# Designing a nanobody against a Saprospiraceae YHS domain protein

This site on the YHS domain protein of a Saprospiraceae bacterium mixes nonpolar and aromatic helix surface with loops rich in lysines and other polar residues. A binder has to cover the greasy part while finding partners for the charges and backbone groups around it.

Target sequence: MHRLIYLISGLSFTMSLSFCQTSAEADFKKLNVDKNHLALRGYDPVSYFHQGPVQGNPNWTAIHAGITYLFVSGANRDTFALHPEKYVPAYGGWCAYAMSLKGQKVEVDPLTYKIVEGRLLLFYNKRATNTLKLWNQLPDPEFELLNKADDYWKKIQQDH

Starting nanobody (VHH): QVKLQESGGGLVQPGESLTLSCAVSVRISSFNIVGWYRQAPGKQREMVASIYNDGSTGYLDSVKGRFTVSRDNTKNTVKLQMNSLKPEDTAIYYCNALRLRGRKIEQYWGQGTQVTVSS

Folding the sequences together gives this model.
């Protein structure tokens, strides 16, 4: 009766799961979501890249990084689930103009948007002020505006 | 209340200069961007020159080298020096100021001043 105990002494690759305590409240304070963590006020993030923004349906839902998104169809939800990074709004869903100007989180109109280099940008639009129009009137090359907004957004995301 | 008042418009010959001034009723340093727009008859309003709170400036390509925007935080004024004026510079010029307040945007316009460059 031979009990062979095979001790497999392999390289113990301890993946240091960094105990990343990202508090859900801290992440959501950085993001333009409602009290239920709903993005885009329920507009379908995939629809922006086709025929324009359409209100999603609660029957078609996805959660990505703790954020709730609604979709007009199961097809759009499945498309999002394959590549959510392609469809999530830039800058946490905050106004791209204000982000490029000062790195400030300004509210948006989910119907005022632009697709720039494959990225969904959202803008403020109330009464006499439409920051998409202001964005398009700026003399700066658009890639420089994106670089400014990207840099500010990185600083916001790094702030704990 | 915030008020913007332009002055310095008029009728000039090609090649001449004008200085536009905009008086701002509050501290101009409270704005993130101030500047000048223009609108010719039948055209869309276009940004001509802007100055950011950090002092950097932006210009419409057709006015670069001819126009200079500046501000005076102590006098609460924005100026547009317009040199080598051309007939295509003919427009109503508007002072504009914009600031970010919390989650919102405040934007203010002057009533405009006419600049006419004879052809």
């Amino acid at each position: 009766m031979h009990r062979l105990i095979y001790l497999i002494s392999g390289l113990s690759f301890t993946m240091s799961l960094s105990f990343c305590q990202t508090s859900a409240e801290a992440d959501f304070k950085k993001l333009n979501v409602d009290k239920n963590h709903l993005a885009l006020r329920g507009y379908d993030p995939v629809s922006y890249f086709h025929q324009g923004p359409v209100q999603g349906n609660p029957n078609w839902t996805a959660i990505h990084a703790g954020i709730t998104y609604l979709f007009v169809s199961g097809a759009n939800r499945d498309t999002f689930a394959l590549h959510p990074e392609k469809y999530v709004p830039a800058y946490g869903g905050w106004c791209a103009y204000a982000m490029s100007l000062k790195g400030q989180k300004v509210e948006v109109d989910p119907l005022t948007y632009k697709i720039v280099e494959g990225r969904l940008l959202l803008f403020y639009n109330k009464r006499a002020t439409n920051t998409l129009k202001l964005w398009n009137q700026l003399p700066d090359p658009e890639f420089e505006l994106l670089n400014k907004a990207d840099d500010y957004w990185k600083k916001i995301q790094q702030d704990h | 209340q915030v008020k913007l008042q332009e002055s310095g418009g008029g009728l000039v010959q090609p090649g001449e200069s004008l200085t536009l001034s905009c008086a701002v009723s509050v501290r101009i340093s409270s704005f993130n961007i101030v500047g000048w727009y223009r609108q010719a008859p039948g055209k869309q309003r276009e940004m001509v020159a802007s100055i950011y709170n950090d002092g950097s400036t932006g210009y419409l390509d057709s006015v670069k080298g001819r126009f200079t925007v500046s501000r005076d935080n102590t006098k609460n004024t924005v100026k547009l020096q317009m040199n080598s004026l051309k007939p295509e510079d003919t427009a109503i010029y508007y002072c504009n100021a914009l600031r970010l307040r919390g989650r919102k945007i405040e934007q203010y316009w002057g009533q405009g001043t006419q600049v006419t460059v004879s052809s």

Every structure and outcome here comes from computational prediction, and none has been tested experimentally. Numbering is sequential along each chain, not by an antibody scheme. Mutations are always in the binder, and target residues are identified as such. Each mutant is built on and compared with the reference, the best design up to that point.

## CDR3 and the nonpolar surface

L100I+I105F changes two CDR3 side chains. Leu100 rests on target Ala98, Leu101, Lys102 and Gln104, and Ile105 on target Val106, Tyr124, Thr129 and Thr131. The mutant underperforms badly in silico. Ile100 trades target Leu101 and Lys102 for Val106, while Phe105 keeps the old partners and adds target Tyr97 and Ala98. Contacts also appear elsewhere, so a wider footprint is no guarantee of a better fit. Either mutation could be responsible.

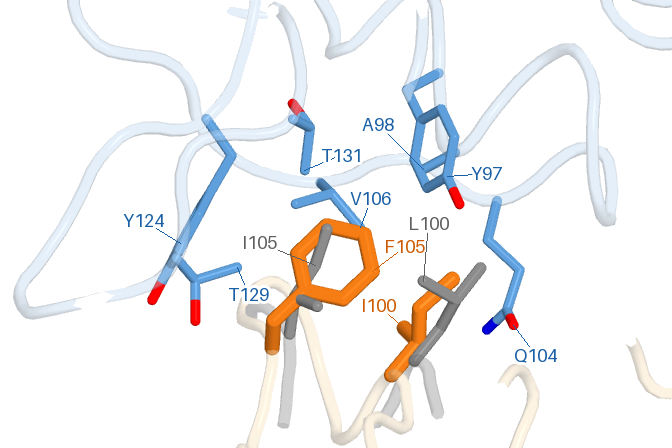
L100I+I105F near target Tyr97, Ala98, Gln104, Val106 and Tyr124, with old side chains gray, new ones orange and target residues blue. Here and below, any dashes link polar atoms that lie close in one sampled model; the discussion ignores those that don't recur across predictions.

N32S+I105D replaces Asn32 of CDR1, which lies against target Leu101, and puts a carboxylate at Ile105. The predicted loss is large, and the binder is no longer placed with confidence. Burying a charge against target Val106 and Tyr124 is plausibly costly, although Ser32 may contribute.

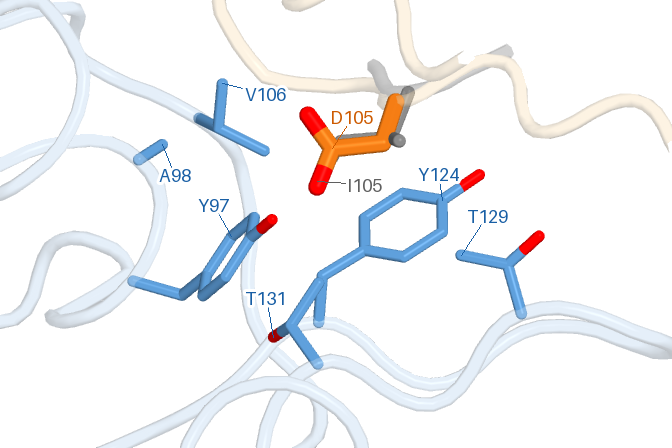
I105D, overlaid on the reference pose, near target Val106, Tyr124, Thr129 and Thr131.

L100V+R101T shortens Leu100 and replaces Arg101, which only grazes target Gln104. The modelled interface deteriorates sharply. Val100 reaches just target Gln104 and Val106, and Thr101 has no consistent partner. Gly102 loses its backbone hydrogen bond to target Gln104, and Ile105 leaves target Thr131. Two adjacent β-branched residues may reshape the loop.

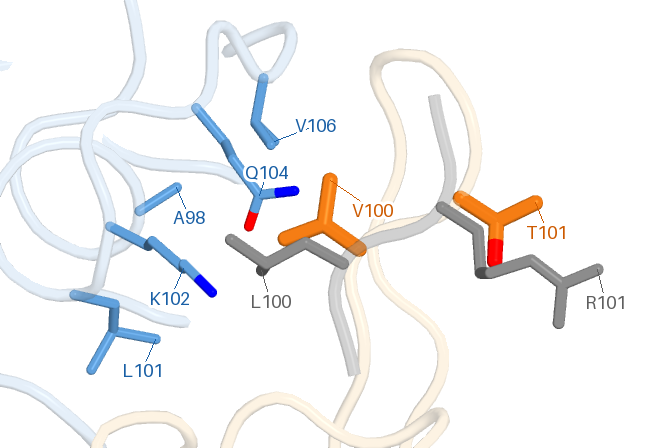
L100V+R101T near target Ala98, Leu101, Lys102, Gln104 and Val106.

## CDR1, CDR2 and position 105

N32D+G58S alters Asn32, beside target Leu101, and Gly58 of CDR2, which brushes target Pro139. The pair is predicted to be beneficial and becomes the reference. Asp32 packs against target Lys102 and forms a salt bridge with it, while Ser58 lightly touches target Pro139 and Asp140. Charge pairing is the likelier explanation, but neither mutation is tested alone.

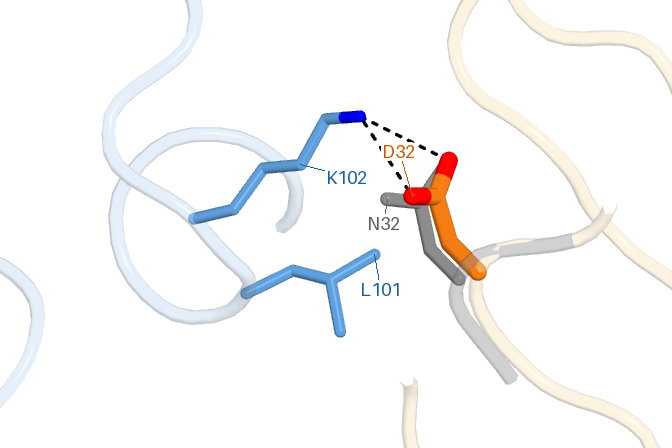
N32D beside target Leu101 and Lys102.

N53D+I105V changes Asn53, a CDR2 residue without a regular partner, and trims Ile105, now touching target Val106, Tyr124 and Thr129. The result is predicted to be neutral, and the reference stays. Asp53 finds no partner either, and Val105 keeps target Tyr124 and Thr129 but leaves Val106. The extra carbon of isoleucine appears dispensable.

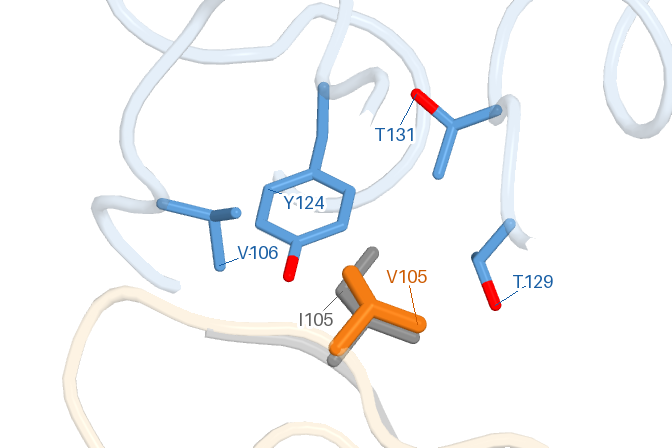
I105V, from N53D+I105V, near target Val106, Tyr124, Thr129 and Thr131.

I33L+I105V combines the same trim with a change to Ile33 of CDR1, which sits on target Leu101. This mutant outperforms the reference in silico and replaces it. Leu33 only skims target Tyr97 and Leu138, and Val105 touches target Tyr124, Thr129 and Thr131. Elsewhere, Asp32 gains target Leu101, framework Met47 gains target Leu138, and Leu100 gains target Val106. Because I105V brings no gain alongside N53D, Leu33 may be helping its neighbours settle, though its effect is not isolated.

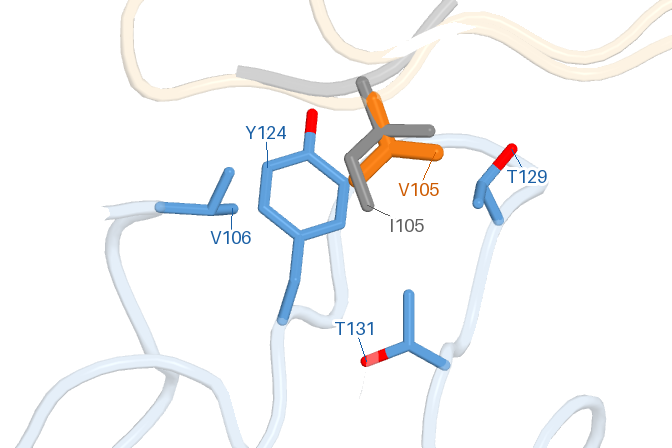
I105V, from I33L+I105V, near target Val106, Tyr124, Thr129 and Thr131.

Y52F removes the hydroxyl of Tyr52, a CDR2 residue that packs against target Leu101 and hydrogen-bonds to target Asp140. It is predicted to be deleterious. Phe52 retains the packing but cannot donate to the carboxylate, which suggests that the hydrogen bond is worth keeping.

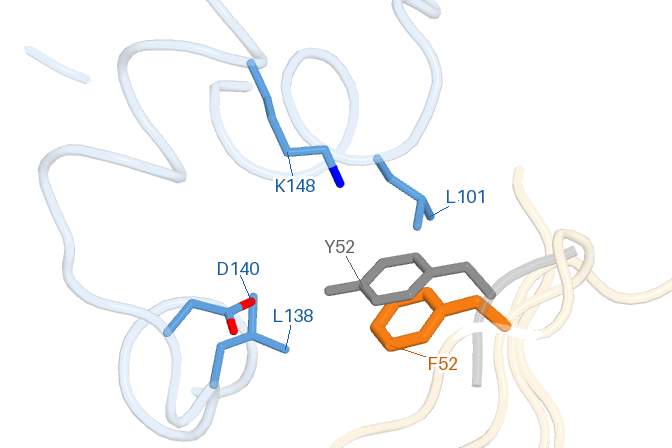
Y52F near target Leu101, Leu138, Asp140 and Lys148.

## Side chains along CDR3

L100Y+R103G enlarges Leu100, now touching target Ala98, Leu101, Lys102, Gln104 and Val106, and removes the side chain of Arg103. That arginine lies against target Trp94 and Lys105 and hydrogen-bonds to the Lys105 backbone, while its own backbone pairs with that of target Glu107. A large predicted loss follows, with no reliable binding mode. Crowding by tyrosine, lost arginine packing or a looser loop could each be the cause.

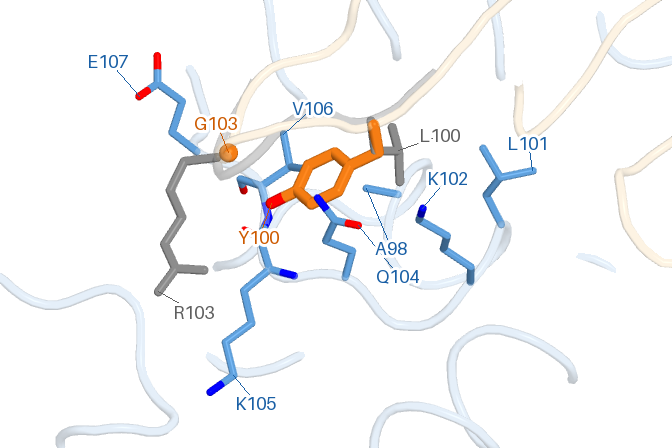
L100Y+R103G, overlaid on the reference pose, near target Ala98, Leu101, Gln104, Lys105 and Glu107.

V105N swaps Val105, seated on target Tyr124, Thr129 and Thr131, for an amide of similar size. It is predicted to be strongly deleterious, and the complex has no dependable pose. The amide probably gives up water without finding adequate replacement hydrogen bonds.

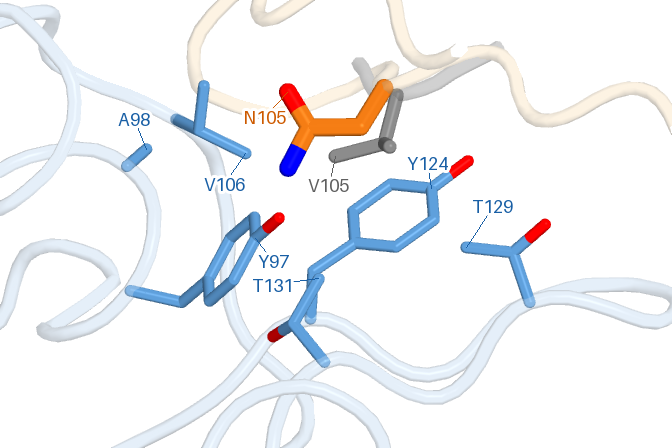
V105N, overlaid on the reference pose, near target Val106, Tyr124, Thr129 and Thr131.

V105A reduces the same valine to a methyl group. The modelled interface is about as good as before, and valine is retained. Ala105 touches only target Tyr124, and Gln107 loses its hydrogen bond to target Thr129, but Leu98 picks up target Leu134. Together with the asparagine result, this suggests that being nonpolar matters more here than filling the space.

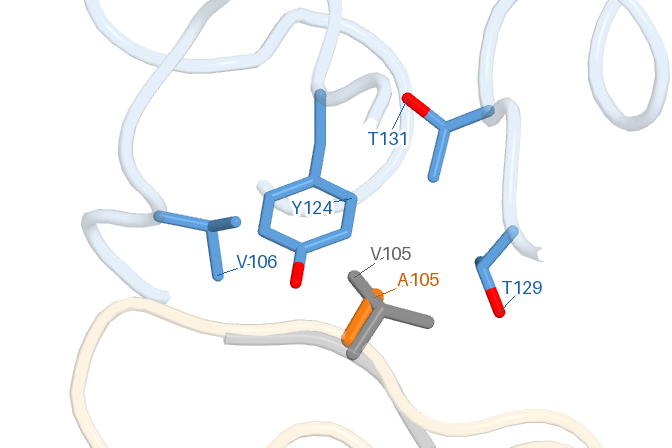
V105A near target Val106, Tyr124, Thr129 and Thr131.

L100P+V105W changes both Leu100, on the target surface around Ala98 and Leu101, and Val105, on target Tyr124 and the two threonines. The mutant underperforms severely in silico, leaving its placement uncertain. Proline constrains the backbone and tryptophan needs far more room than valine, so either might disrupt the loop.

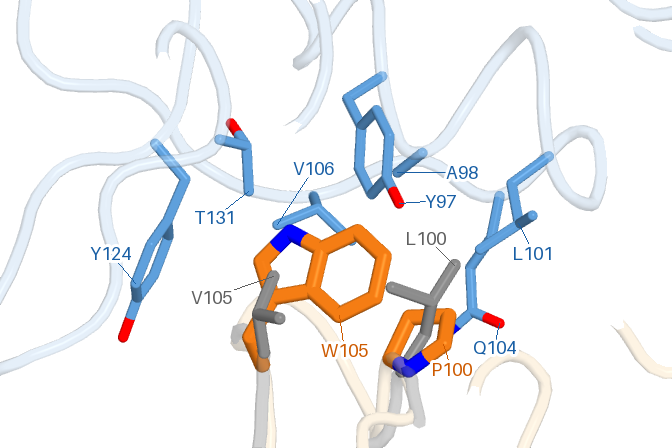
L100P+V105W near target Tyr97, Ala98, Leu101, Gln104, Val106 and Tyr124.

L100H changes only Leu100, with its contacts to target Ala98, Leu101, Lys102, Gln104 and Val106. The modelled interface deteriorates greatly. His100 keeps all of those partners and adds target Tyr97, while Asp32 loses target Leu101. The contacts alone do not explain so large a drop; a flat, polar ring may simply suit this spot less well than leucine does.

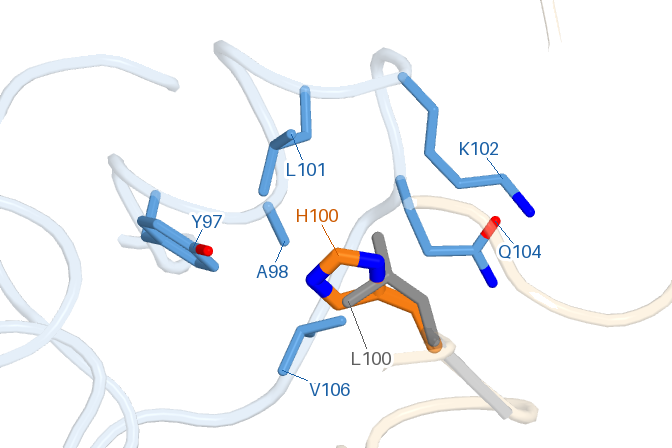
L100H among target Tyr97, Ala98, Leu101, Lys102, Gln104 and Val106.

L98Y puts an aromatic ring in place of Leu98, which leans on target Tyr97. The predicted loss is severe, and no convincing pose emerges. Tyrosine may be too long and rigid for the space against the target helix.

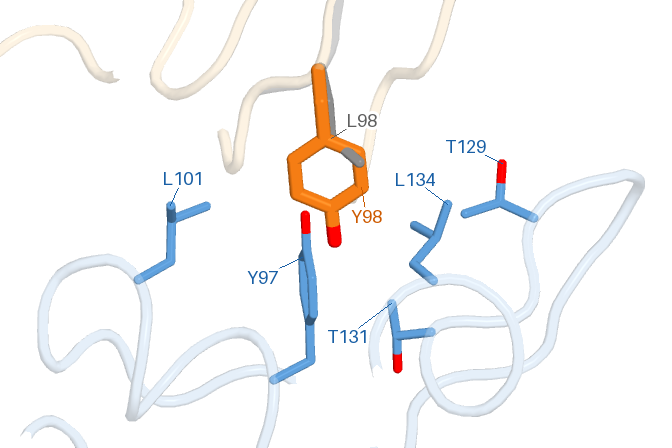
L98Y, overlaid on the reference pose, near target Tyr97, Leu101, Thr131 and Leu134.

## The CDR3 turn and flanking positions

S50I+G102A enlarges Ser50 of CDR2, which has no persistent contact, and Gly102, whose backbone hydrogen-bonds to target Gln104. The mutant underperforms in silico. Ile50 just reaches target Leu138, and Ala102 brushes target Gln104 without the hydrogen bond. Arg103 loses its bond to the backbone of target Lys105, and Lys104 its salt bridge to target Glu107. The turn may need a conformation that favors glycine, although Ile50 cannot be ruled out.

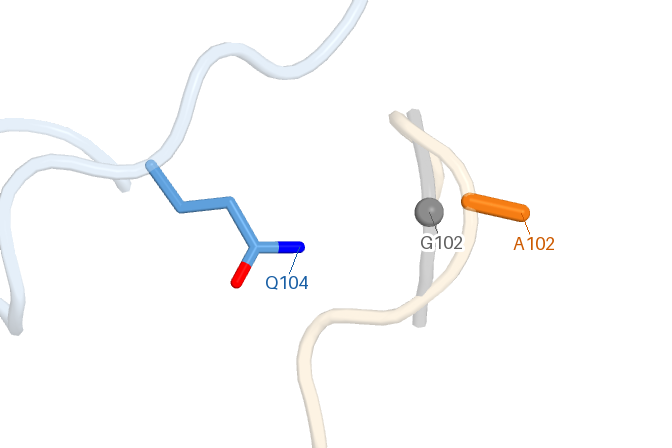
G102A beside target Gln104.

F31I replaces Phe31, a CDR1 residue with no lasting hold on the target. It gives a predicted gain and is carried forward as the reference. Ile31 makes no steady contact either, while Leu100 loses target Val106 and Lys104 loses its salt bridge to target Glu107. The contacts do not account for the gain, which may arise indirectly from the shape of CDR1.

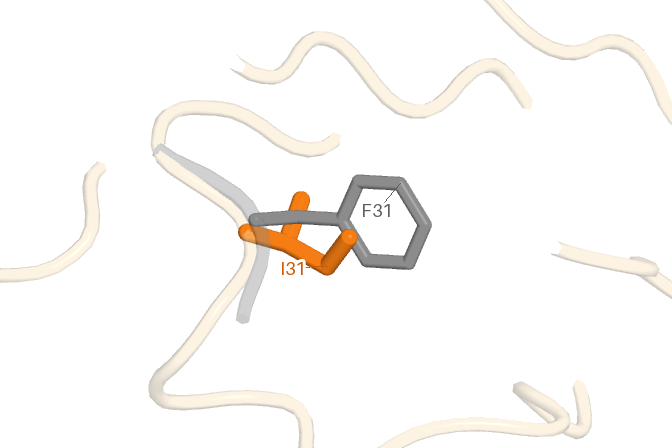
F31I, with no target residue close enough to be drawn.

G102T+K104S changes Gly102, still bonded to target Gln104, and Lys104, which lies on target Tyr124 near the like charge of target Lys126. The pair is predicted to be deleterious. Ser104 keeps target Tyr124, but Thr102 only grazes target Gln104 and Lys105. Arg101 takes over the backbone bond to target Gln104, Arg103 gains a salt bridge to target Glu107, and Gln107 loses its bond to target Thr129. This rearrangement again fits a preference for glycine at 102, though the shorter side chain at 104 may also cost something.

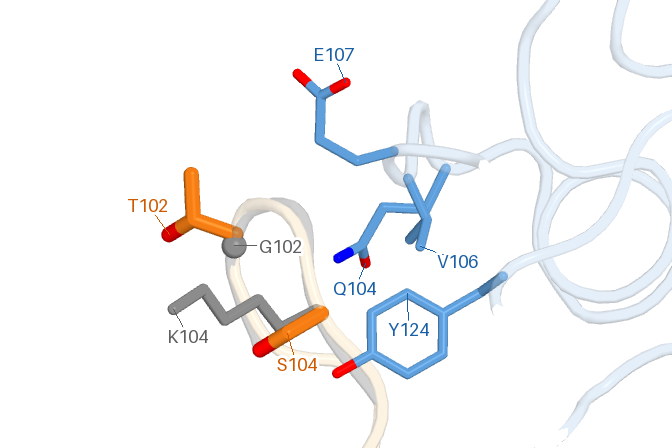
G102T+K104S near target Gln104, Val106, Glu107 and Tyr124.

S50G removes the side chain of Ser50, which in this reference lightly touches target Pro139 and Asp140. The effect is predicted to be neutral, so serine stays. Gly50 has no regular contact, implying that those glancing touches contribute little.

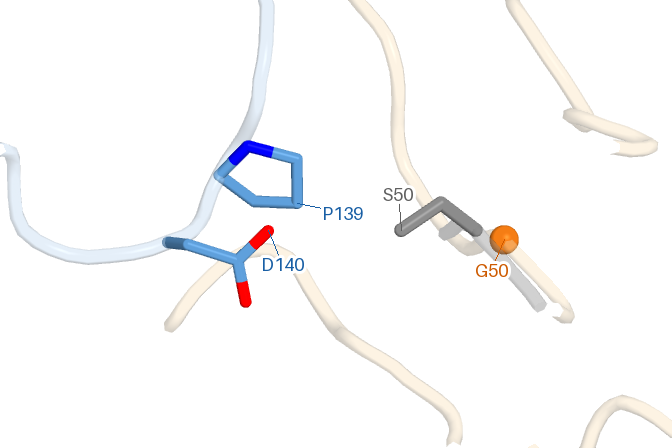
S50G near target Pro139 and Asp140.

## The resulting interface

The best design carries F31I+N32D+I33L+G58S+I105V. It far outperforms the starting nanobody in silico, and its interface is predicted with confidence.

Final sequence: QVKLQESGGGLVQPGESLTLSCAVSVRISSIDLVGWYRQAPGKQREMVASIYNDGSTSYLDSVKGRFTVSRDNTKNTVKLQMNSLKPEDTAIYYCNALRLRGRKVEQYWGQGTQVTVSS

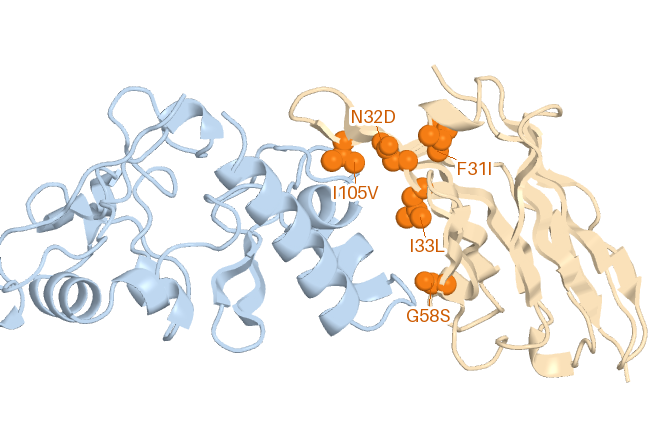
The whole final complex, with the target pale blue, the binder pale orange and side chains that differ from the start as orange spheres.

## What this target asks of a binder

The predictions favor aliphatic CDR3 side chains at the centre of the interface: Leu98 against target Tyr97 and Leu134, Leu100 against target Ala98, Leu101, Lys102 and Gln104, and a modest nonpolar residue at 105 against target Tyr124. Valine, alanine and isoleucine all appear acceptable at 105. They also favor keeping the turn, with Gly102 bonded to target Gln104 and Arg103 lying on target Trp94 and pairing backbones with target Glu107, although these two positions are only mutated alongside others.

Around that centre, the favored design matches polar groups to specific partners. Asp32 pairs with target Lys102, Tyr52 and Ser58 hydrogen-bond to target Asp140, and Gln107 bonds to target Thr129. Of these, only the Tyr52 hydroxyl is tested alone. Framework Tyr37 and Met47 cover target Gln137, Leu138 and Pro139, while Ile31 and Leu33 seem to act indirectly.

The clearest predicted liabilities are tyrosine at 98, histidine at 100, asparagine at 105 and phenylalanine at 52. Double mutants also caution against other replacements of Leu100, a charged or aromatic residue at 105, and any side chain at 102. Above all, the predictions favor close fit and matched chemistry over extra contacts.